# A nanobody against a fucose-binding lectin, edit by edit

The nanobody covers a patch of β-strands and adjoining loops on the fucose-binding lectin, a surface where charged and polar side chains lie among small hydrophobic ones.

Target sequence: MAQQGVFTLPPRINFGVTALTNAAYQQNITVYVDNEPRATFSGSGVDDRNLGTRVINSGSGAVRIAVTVNGKQSDLVSSQVVLANRLNLALVGAEDGADQDYNDSIVVLNWPLG

Starting nanobody: QVQLQESGGGLVQPGGSLRLSCAASGFTSSYGLSSWVRQAPGEGREWVSYILWGDGGTYYADSVKGRFTIARDNVKNTLYLLMDSLKSDDTAVYYCARENPEVTYYTEPYDNYVWGQGTQVTVSS

The two are predicted to dock like this:
Amino acid sequence: MAQQGVFTLPPRINFGVTALTNAAYQQNITVYVDNEPRATFSGSGVDDRNLGTRVINSGSGAVRIAVTVNGKQSDLVSSQVVLANRLNLALVGAEDGADQDYNDSIVVLNWPLG
Amino acid sequence: QVQLQESGGGLVQPGGSLRLSCAASGFTSSYGLSSWVRQAPGEGREWVSYILWGDGGTYYADSVKGRFTIARDNVKNTLYLLMDSLKSDDTAVYYCARENPEVTYYTEPYDNYVWGQGTQVTVSS
């Protein structure tokens, strides 16, 4: 199966990452860069509870999002789009249950910044 | 002022055990990631183990899996690393590192982490 939540970014750039929740159980979102944990978001709430935005350096460009709930990895869906031949959006949805709306955590990565 | 202080390092024979502690002070209650990172002389840093405060999920590097255990005590605000079956390759300075989730903009890797001073672990016969 295709690996979800994995993105190749340009190396040594800053990118934004924003997390939203639609879940009663606490979402724990980890941003990995170069296979090391760089930052986390934690929280719960419905109607896109906003967990905030981080600015992170891409290192060598290997970026991965993981989501856990009660110690169990959530099932992820992801895609990347490029708008105006310049704006990159990498999009992640996460599902901790069976309802398959994949909105329990929503993560958006964007670059370039500036 | 937020601070981390490691303790419990020392000299040990191969096959021996040690328990490292990392006492945190000045932190408010928050979620995040706490970790043990080691560095041997002339080598880069290795993320040995970490734990998510939110749900207690843990990670271990392949080099220590099955031998090391990370644990936390939320009442004492203390992180532990239980090290068993120690090998000479485990010789390093061990640092406790804790994410500060209030830092949201940084230009260098790990600017969002607070680091302890390190504790030396030496495994030799």
């Amino acid at each position: 199966m295709a690996q979800q939540g994995v993105f190749t970014l340009p190396p040594r750039i800053n990118f934004g990452v924003t997390a939203l929740t639609n879940a009663a159980y606490q979402q724990n979102i980890t941003v990995y860069v170069d296979n090391e944990p760089r930052a986390t978001f934690s929280g719960s709430g419905v109607d896109d509870r906003n967990l905030g935005t981080r600015v992170i350096n891409s290192g060598s460009g290997a970026v991965r999002i993981a989501v856990t709930v009660n110690g169990k990895q959530s099932d992820l869906v992801s895609s990347q789009v490029v708008l105006a031949n310049r704006l990159n959006l990498a999009l992640v949805g996460a599902e901790d249950g069976a309802d398959q709306d994949y909105n329990d955590s929503i993560v958006v990565l964007n670059w370039p910044l500036g | 002022q937020v601070q981390l202080q490691e303790s419990g390092g020392g000299l040990v024979q191969p096959g021996g055990s040690l328990r490292l502690s990392c006492a945190a002070s000045g932190f408010t209650s928050s979620y995040g990631l706490s970790s043990w990172v080691r560095q041997a002389p002339g080598e880069g840093r290795e993320w040995v183990s970490y734990i998510l405060w939110g749900d207690g999920g843990t990670y271990y590097a392949d080099s220590v899996k099955g031998r090391f255990t990370i644990a936390r005590d939320n009442v004492k605000n203390t992180l532990y690393l239980l090290m068993d079956s120690l090998k000479s390759d485990d010789t390093a300075v061990y640092y406790c590192a804790r994410e500060n989730p209030e830092v949201t903009y940084y230009t260098e890797p790990y600017d969002n982490y607070v680091w302890g001073q390190g504790t030396q672990v030496t495994v030799s016969s």

Every structure and binding outcome here comes from computation, not experiment. Numbering is sequential along each chain and follows no antibody scheme.

At the outset, CDR3 lies across the lectin's Glu36–Thr40 and Arg54–Ile56 stretches. CDR2 reaches target Tyr32, Asn28 and Thr68, while CDR1 meets Gln26, Pro37, Thr40 and Ser42. Each mutant is built on the best design so far, the incumbent, and compared with it.

## 1. Y105A/Y113F

The Y105A/Y113F mutant is predicted to bind less tightly than the incumbent. In CDR3, Tyr105 rests on target Val55, and Tyr113 hydrogen-bonds to the backbone of target Pro37. The edits remove a ring and a hydroxyl, and the mutant cannot be placed reliably. Either loss could be responsible.

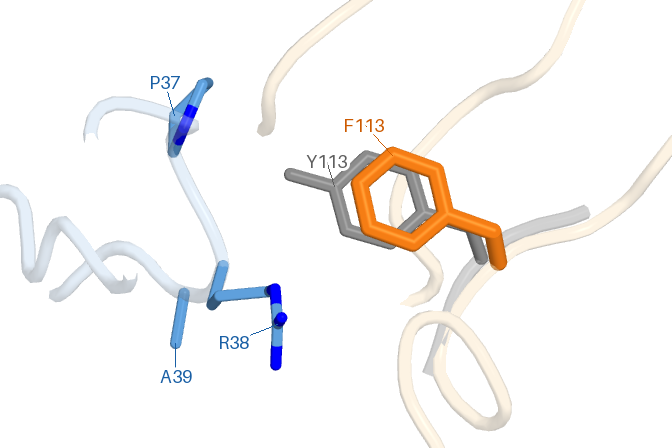
Y113F near target Pro37, Arg38 and Ala39, with the old side chain gray, the new one orange and target residues blue. Throughout, dashed lines are the polar contacts of just the one model drawn; some don't hold up in repeat predictions, and the text doesn't count them.

## 2. D55S

With D55S, modelled binding deteriorates. CDR2's Asp55 hydrogen-bonds to target Asn28, Thr68 and the Gly71 backbone. No convincing complex emerges with serine, which may be too short to span that network.

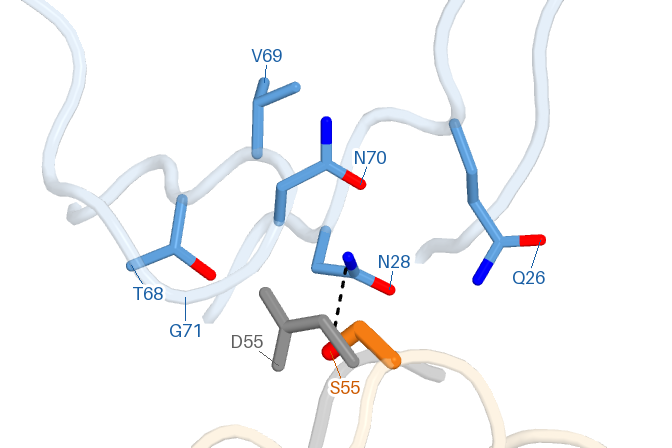
D55S beside target Asn28, Thr68, Asn70 and Gly71.

## 3. Y50W/D55H

Following Y50W/D55H, the lectin is expected to be bound far worse. CDR2's Tyr50 hydrogen-bonds to target Tyr32 and leans on Pro37. Tryptophan lacks its hydroxyl, and histidine puts a ring into Asp55's polar niche. Crowding is plausible, but the pose is uncertain and the effects cannot be separated.

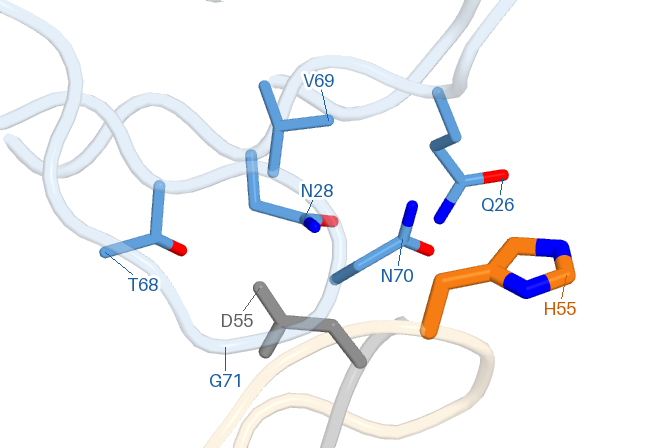
D55H near target Asn28, Thr68 and Gly71.

## 4. Y106R

The prediction is that Y106R greatly weakens binding. Tyr106 of CDR3 lies against target Arg38 and Ile56. The mutant has no dependable pose, but a positive charge between another arginine and a hydrophobic side chain seems a poor match.

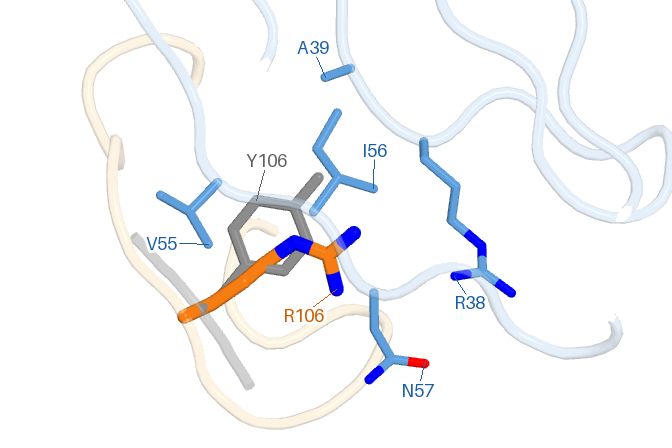
Y106R beside target Arg38, Ala39 and Ile56.

## 5. G54F/T107E

The G54F/T107E complex is computed to be far weaker than the incumbent's. CDR2's Gly54 only grazes target Gln26 and Asn28, as CDR3's Thr107 does Asn14 and Asn57. Such faint contacts do not explain the drop, and the mutant's placement is unresolved.

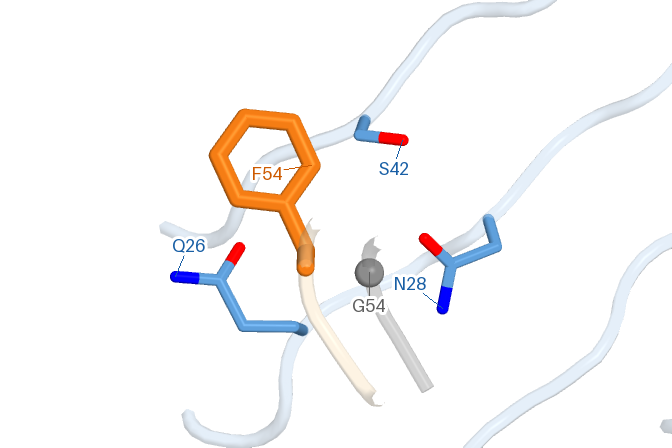
G54F near target Gln26, Asn28 and Ser42.

## 6. Y106W

With Y106W, predicted binding declines, so the starting design remains the incumbent. Tryptophan keeps an aromatic ring at the position facing target Arg38 and Ile56, yet gives no trustworthy pose. The indole may be too bulky.

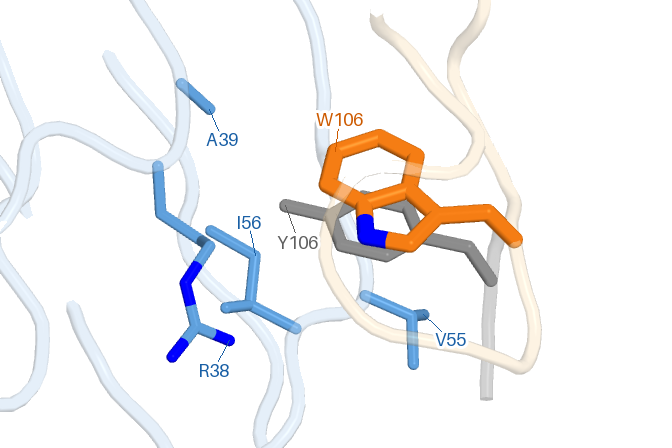
Y106W beside target Arg38, Val55 and Ile56.

## 7. Y106M

Following Y106M, the lectin is expected to be bound better, and this mutant becomes the incumbent. Where tyrosine touched target Arg38 and Ile56, methionine settles against Ala39, Arg54 and Ile56, and its backbone pairs with those of Val55 and Asn57. A slim, flexible, uncharged side chain probably lets CDR3 approach this strand in a way that the rings and arginine do not. Elsewhere, framework Arg45 gains a salt bridge to target Glu36, and binder Thr107 meets target Asn14.

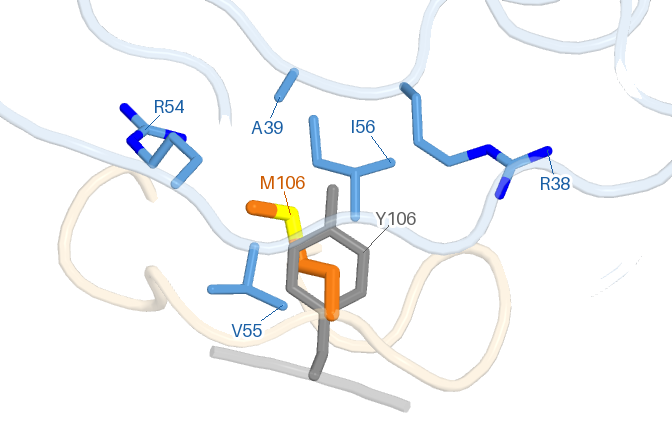
Y106M among target Arg38, Ala39, Arg54, Val55 and Ile56.

## 8. Y110A

The modelling suggests that Y110A sharply weakens binding. CDR3's Tyr110 hydrogen-bonds to target Glu36 and lies against both it and Arg38. Alanine keeps no lasting contact, presumably for lack of reach, and binder Thr104 also loses its packing against target Arg54.

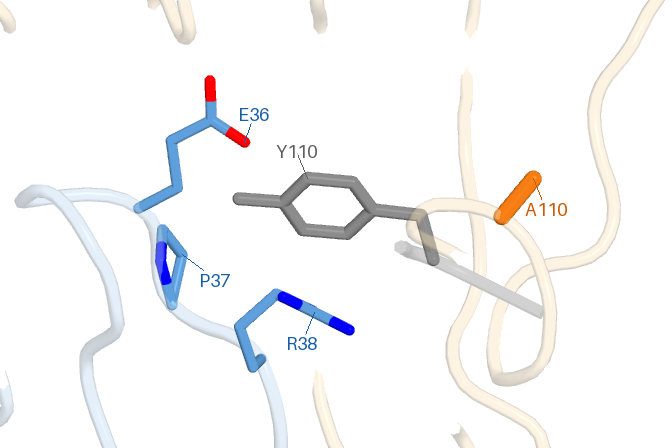
Y110A near target Glu36, Pro37 and Arg38.

## 9. Y110E

The Y110E mutant is predicted to bind less tightly. Glutamate also fails to hold the lectin, and may be repelled by its Glu36. The binder's Arg45 salt bridge and its Thr104 and Thr107 packing disappear, although its Val103 backbone gains a hydrogen bond to target Arg54. Both replacements suggest that the tyrosine's own contacts matter.

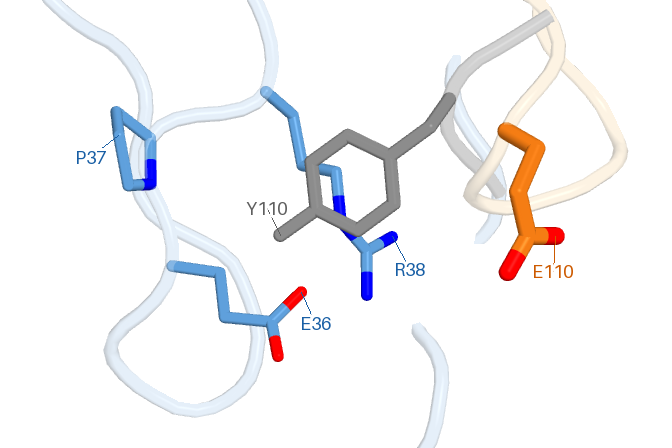
Y110E near target Glu36, Pro37 and Arg38.

## 10. D55T/Y113E

With D55T/Y113E, computed binding deteriorates severely, and no clear pose survives. Threonine removes the carboxylate facing target Asn28 and Thr68, while glutamate cannot donate Tyr113's hydrogen bond to the target's Pro37 backbone. Both edits may contribute.

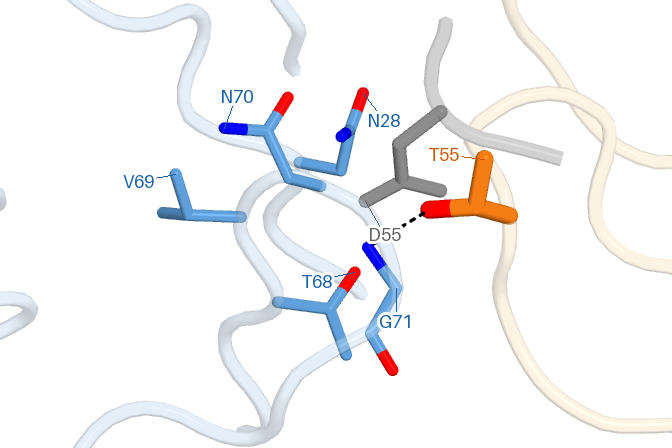
D55T beside target Asn28, Thr68 and Asn70.

## 11. T104K/T107V

Following T104K/T107V, the lectin is expected to be bound about as well as by the incumbent, which stays. In CDR3, Lys104 lies against target Thr53 instead of Arg54 but keeps the backbone pairing with Val55. Val107 lets go of target Asn14, and Met106 loses target Ala39 and Asn57. A new hydrogen bond from the binder's Val103 backbone to target Arg54 may help compensate.

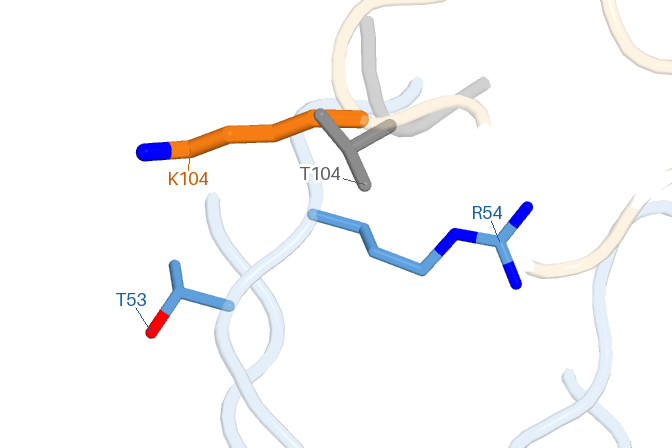
T104K beside target Thr53 and Arg54.

## 12. D55T/N112Q

The prediction is that D55T/N112Q weakens binding. Binder Thr55 makes backbone hydrogen bonds with target Asn70 and Gly71 but loses aspartate's bonds to Asn28 and Thr68. In CDR3, Gln112 preserves the bond to the target's Arg38 backbone and adds packing there, while Thr104 leaves target Arg54 and Val103 bonds to it. I suspect position 55, given D55S, though this pair cannot prove it.

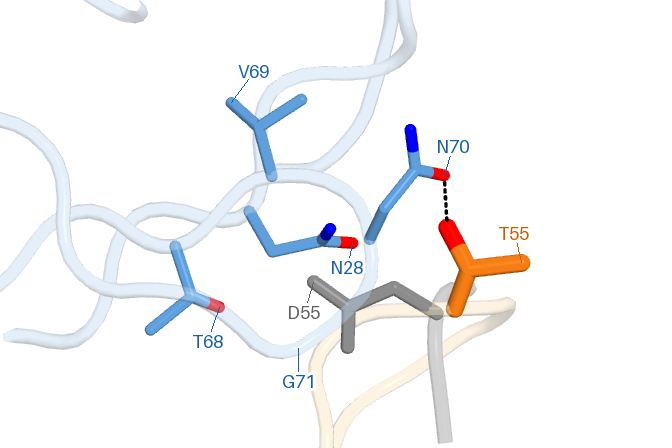
D55T with target Asn28, Thr68, Asn70 and Gly71.

## 13. E99R/T107V

The E99R/T107V complex is modelled as far weaker than the incumbent's, with no reliable geometry. CDR3's Glu99 hydrogen-bonds to target Thr40 and forms a salt bridge with Arg54, while Thr107 touches target Asn14. Charge reversal is the likelier cause, since T107V is tolerated alongside T104K, but neither edit is tested alone.

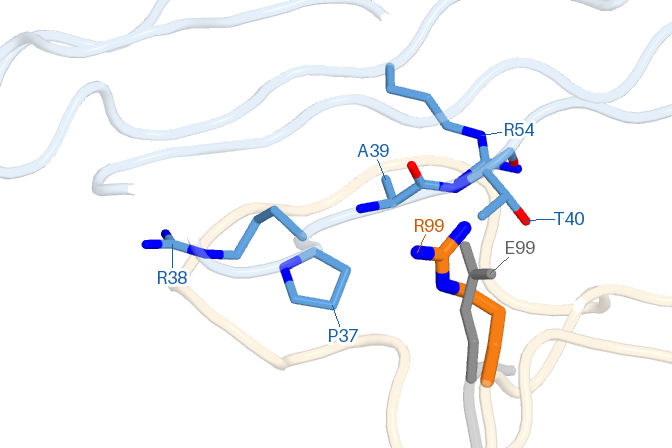
E99R laid onto the earlier design's pose, near target Ala39, Thr40 and Arg54.

## 14. L33F/Y50K

With L33F/Y50K, predicted binding improves, and both edits join Y106M in the incumbent. CDR1's Phe33 rests on target Arg38, where leucine touched Pro37 and Thr40. CDR2's Lys50 gives up target Tyr32 but forms a salt bridge with Glu36 and hydrogen-bonds to the Pro37 backbone, both natural partners for an ammonium group.

The neighbours adjust too: binder Tyr59 now bonds to target Tyr32, and Leu52 meets target Thr30 and Pro37. Together these gains apparently outweigh losing the Arg45 salt bridge, binder Trp47's contact with Pro37 and Asp55's bond to target Asn28. Neither edit can be credited alone.

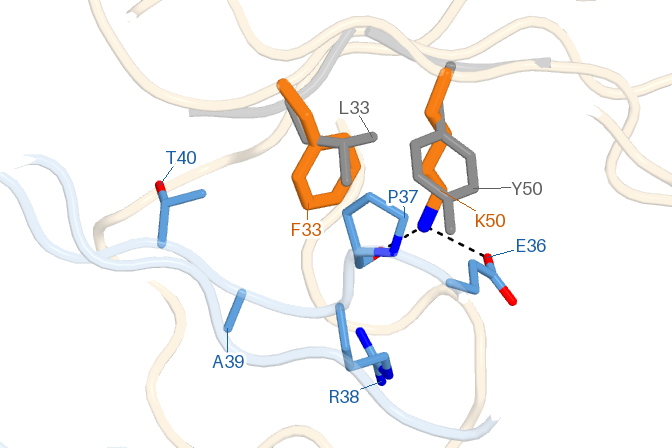
L33F/Y50K near target Glu36, Pro37 and Arg38, with the old binder laid onto the new pose.

## 15. T104Y

Following T104Y, expected binding is about the same, and the edit is not kept. Tyrosine lies on target Thr53 and Val55 instead of Arg54. The binder's Pro101 backbone picks up that arginine, while Phe33 loses target Arg38. As with lysine, the backbone pairing with Val55 persists, which probably explains the tolerance.

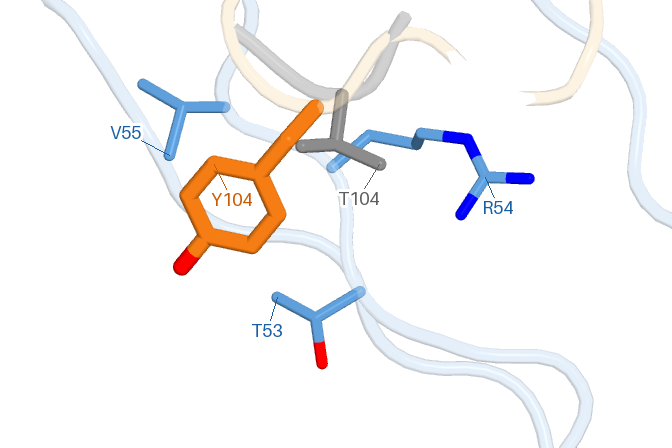
T104Y along target Thr53, Arg54 and Val55.

## 16. G32Y/N112R

The modelling suggests that G32Y/N112R greatly weakens binding. CDR1's Gly32 just brushes target Thr40, and CDR3's Asn112 hydrogen-bonds to the backbone and side chain of target Arg38. Tyrosine may crowd its loop and arginine may repel Arg38, but without a credible pose both remain conjecture.

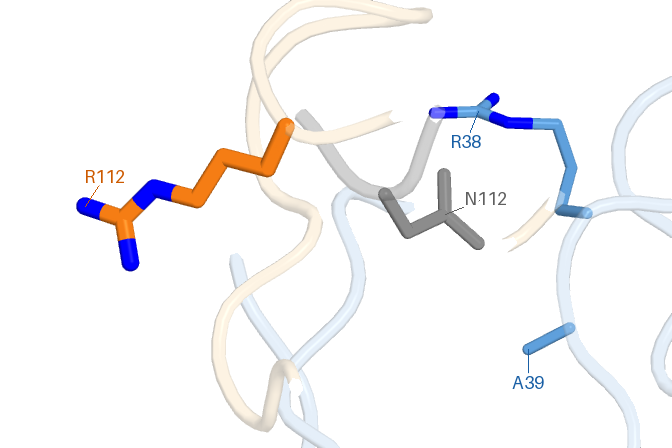
N112R beside target Arg38 and Ala39.

## 17. D111G

The D111G mutant is predicted to bind far less tightly. CDR3's Asp111 hardly reaches target Arg38, and glycine makes no stable contact. Yet the binder also loses Met106's packing and the hydrogen bonds from Glu108 and Asn112 to that arginine's side chain. I infer that Asp111 holds the loop in shape and glycine loosens it.

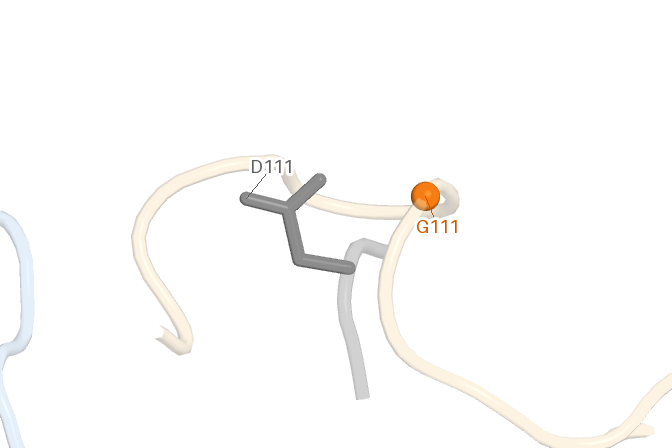
D111G, with no target residue close enough to be drawn.

## The resulting design

The best design is L33F/Y50K/Y106M. It is predicted to bind far better than the starting nanobody, with moderate confidence in the modelled interface.

Final sequence: QVQLQESGGGLVQPGGSLRLSCAASGFTSSYGFSSWVRQAPGEGREWVSKILWGDGGTYYADSVKGRFTIARDNVKNTLYLLMDSLKSDDTAVYYCARENPEVTYMTEPYDNYVWGQGTQVTVSS

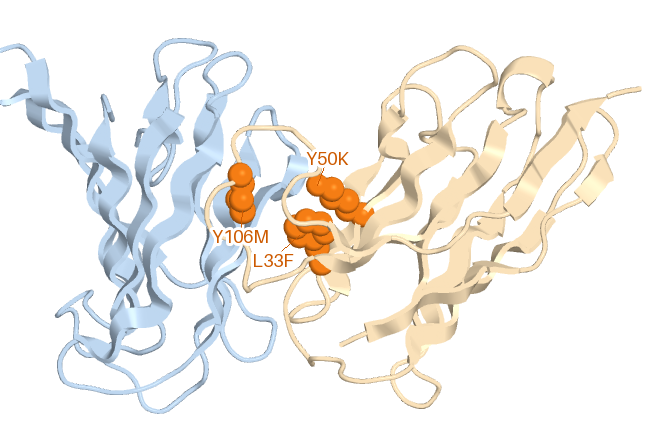
The whole final complex, with the target pale blue, the binder pale orange and the side chains changed by L33F/Y50K/Y106M as orange spheres.

## What this lectin wants

The predictions favor a binder that surrounds target Glu36–Arg38 and pairs its CDR3 backbone with target Val55. At binder position 106 they prefer slender, hydrophobic methionine to tyrosine, tryptophan or arginine. They also favor Phe33 and Lys50 as a pair, offering a ring to target Arg38 and a positive charge to Glu36.

Among the binder's original residues, they support keeping Asp55 for its hydrogen bonding, Asp111 for its apparent structural role, and probably Glu99 opposite target Thr40. Tyr110 outperforms both replacements tried, although it is not among the final model's main contacts. Position 104, which pairs through its backbone, accepts varied side chains.

The predictions argue against shortening the side chain at 55, stripping the ring from 110 and, less certainly, bringing arginines close to target Arg38 or Arg54. They also warn against assuming that a residue can be changed freely because it scarcely touches the lectin.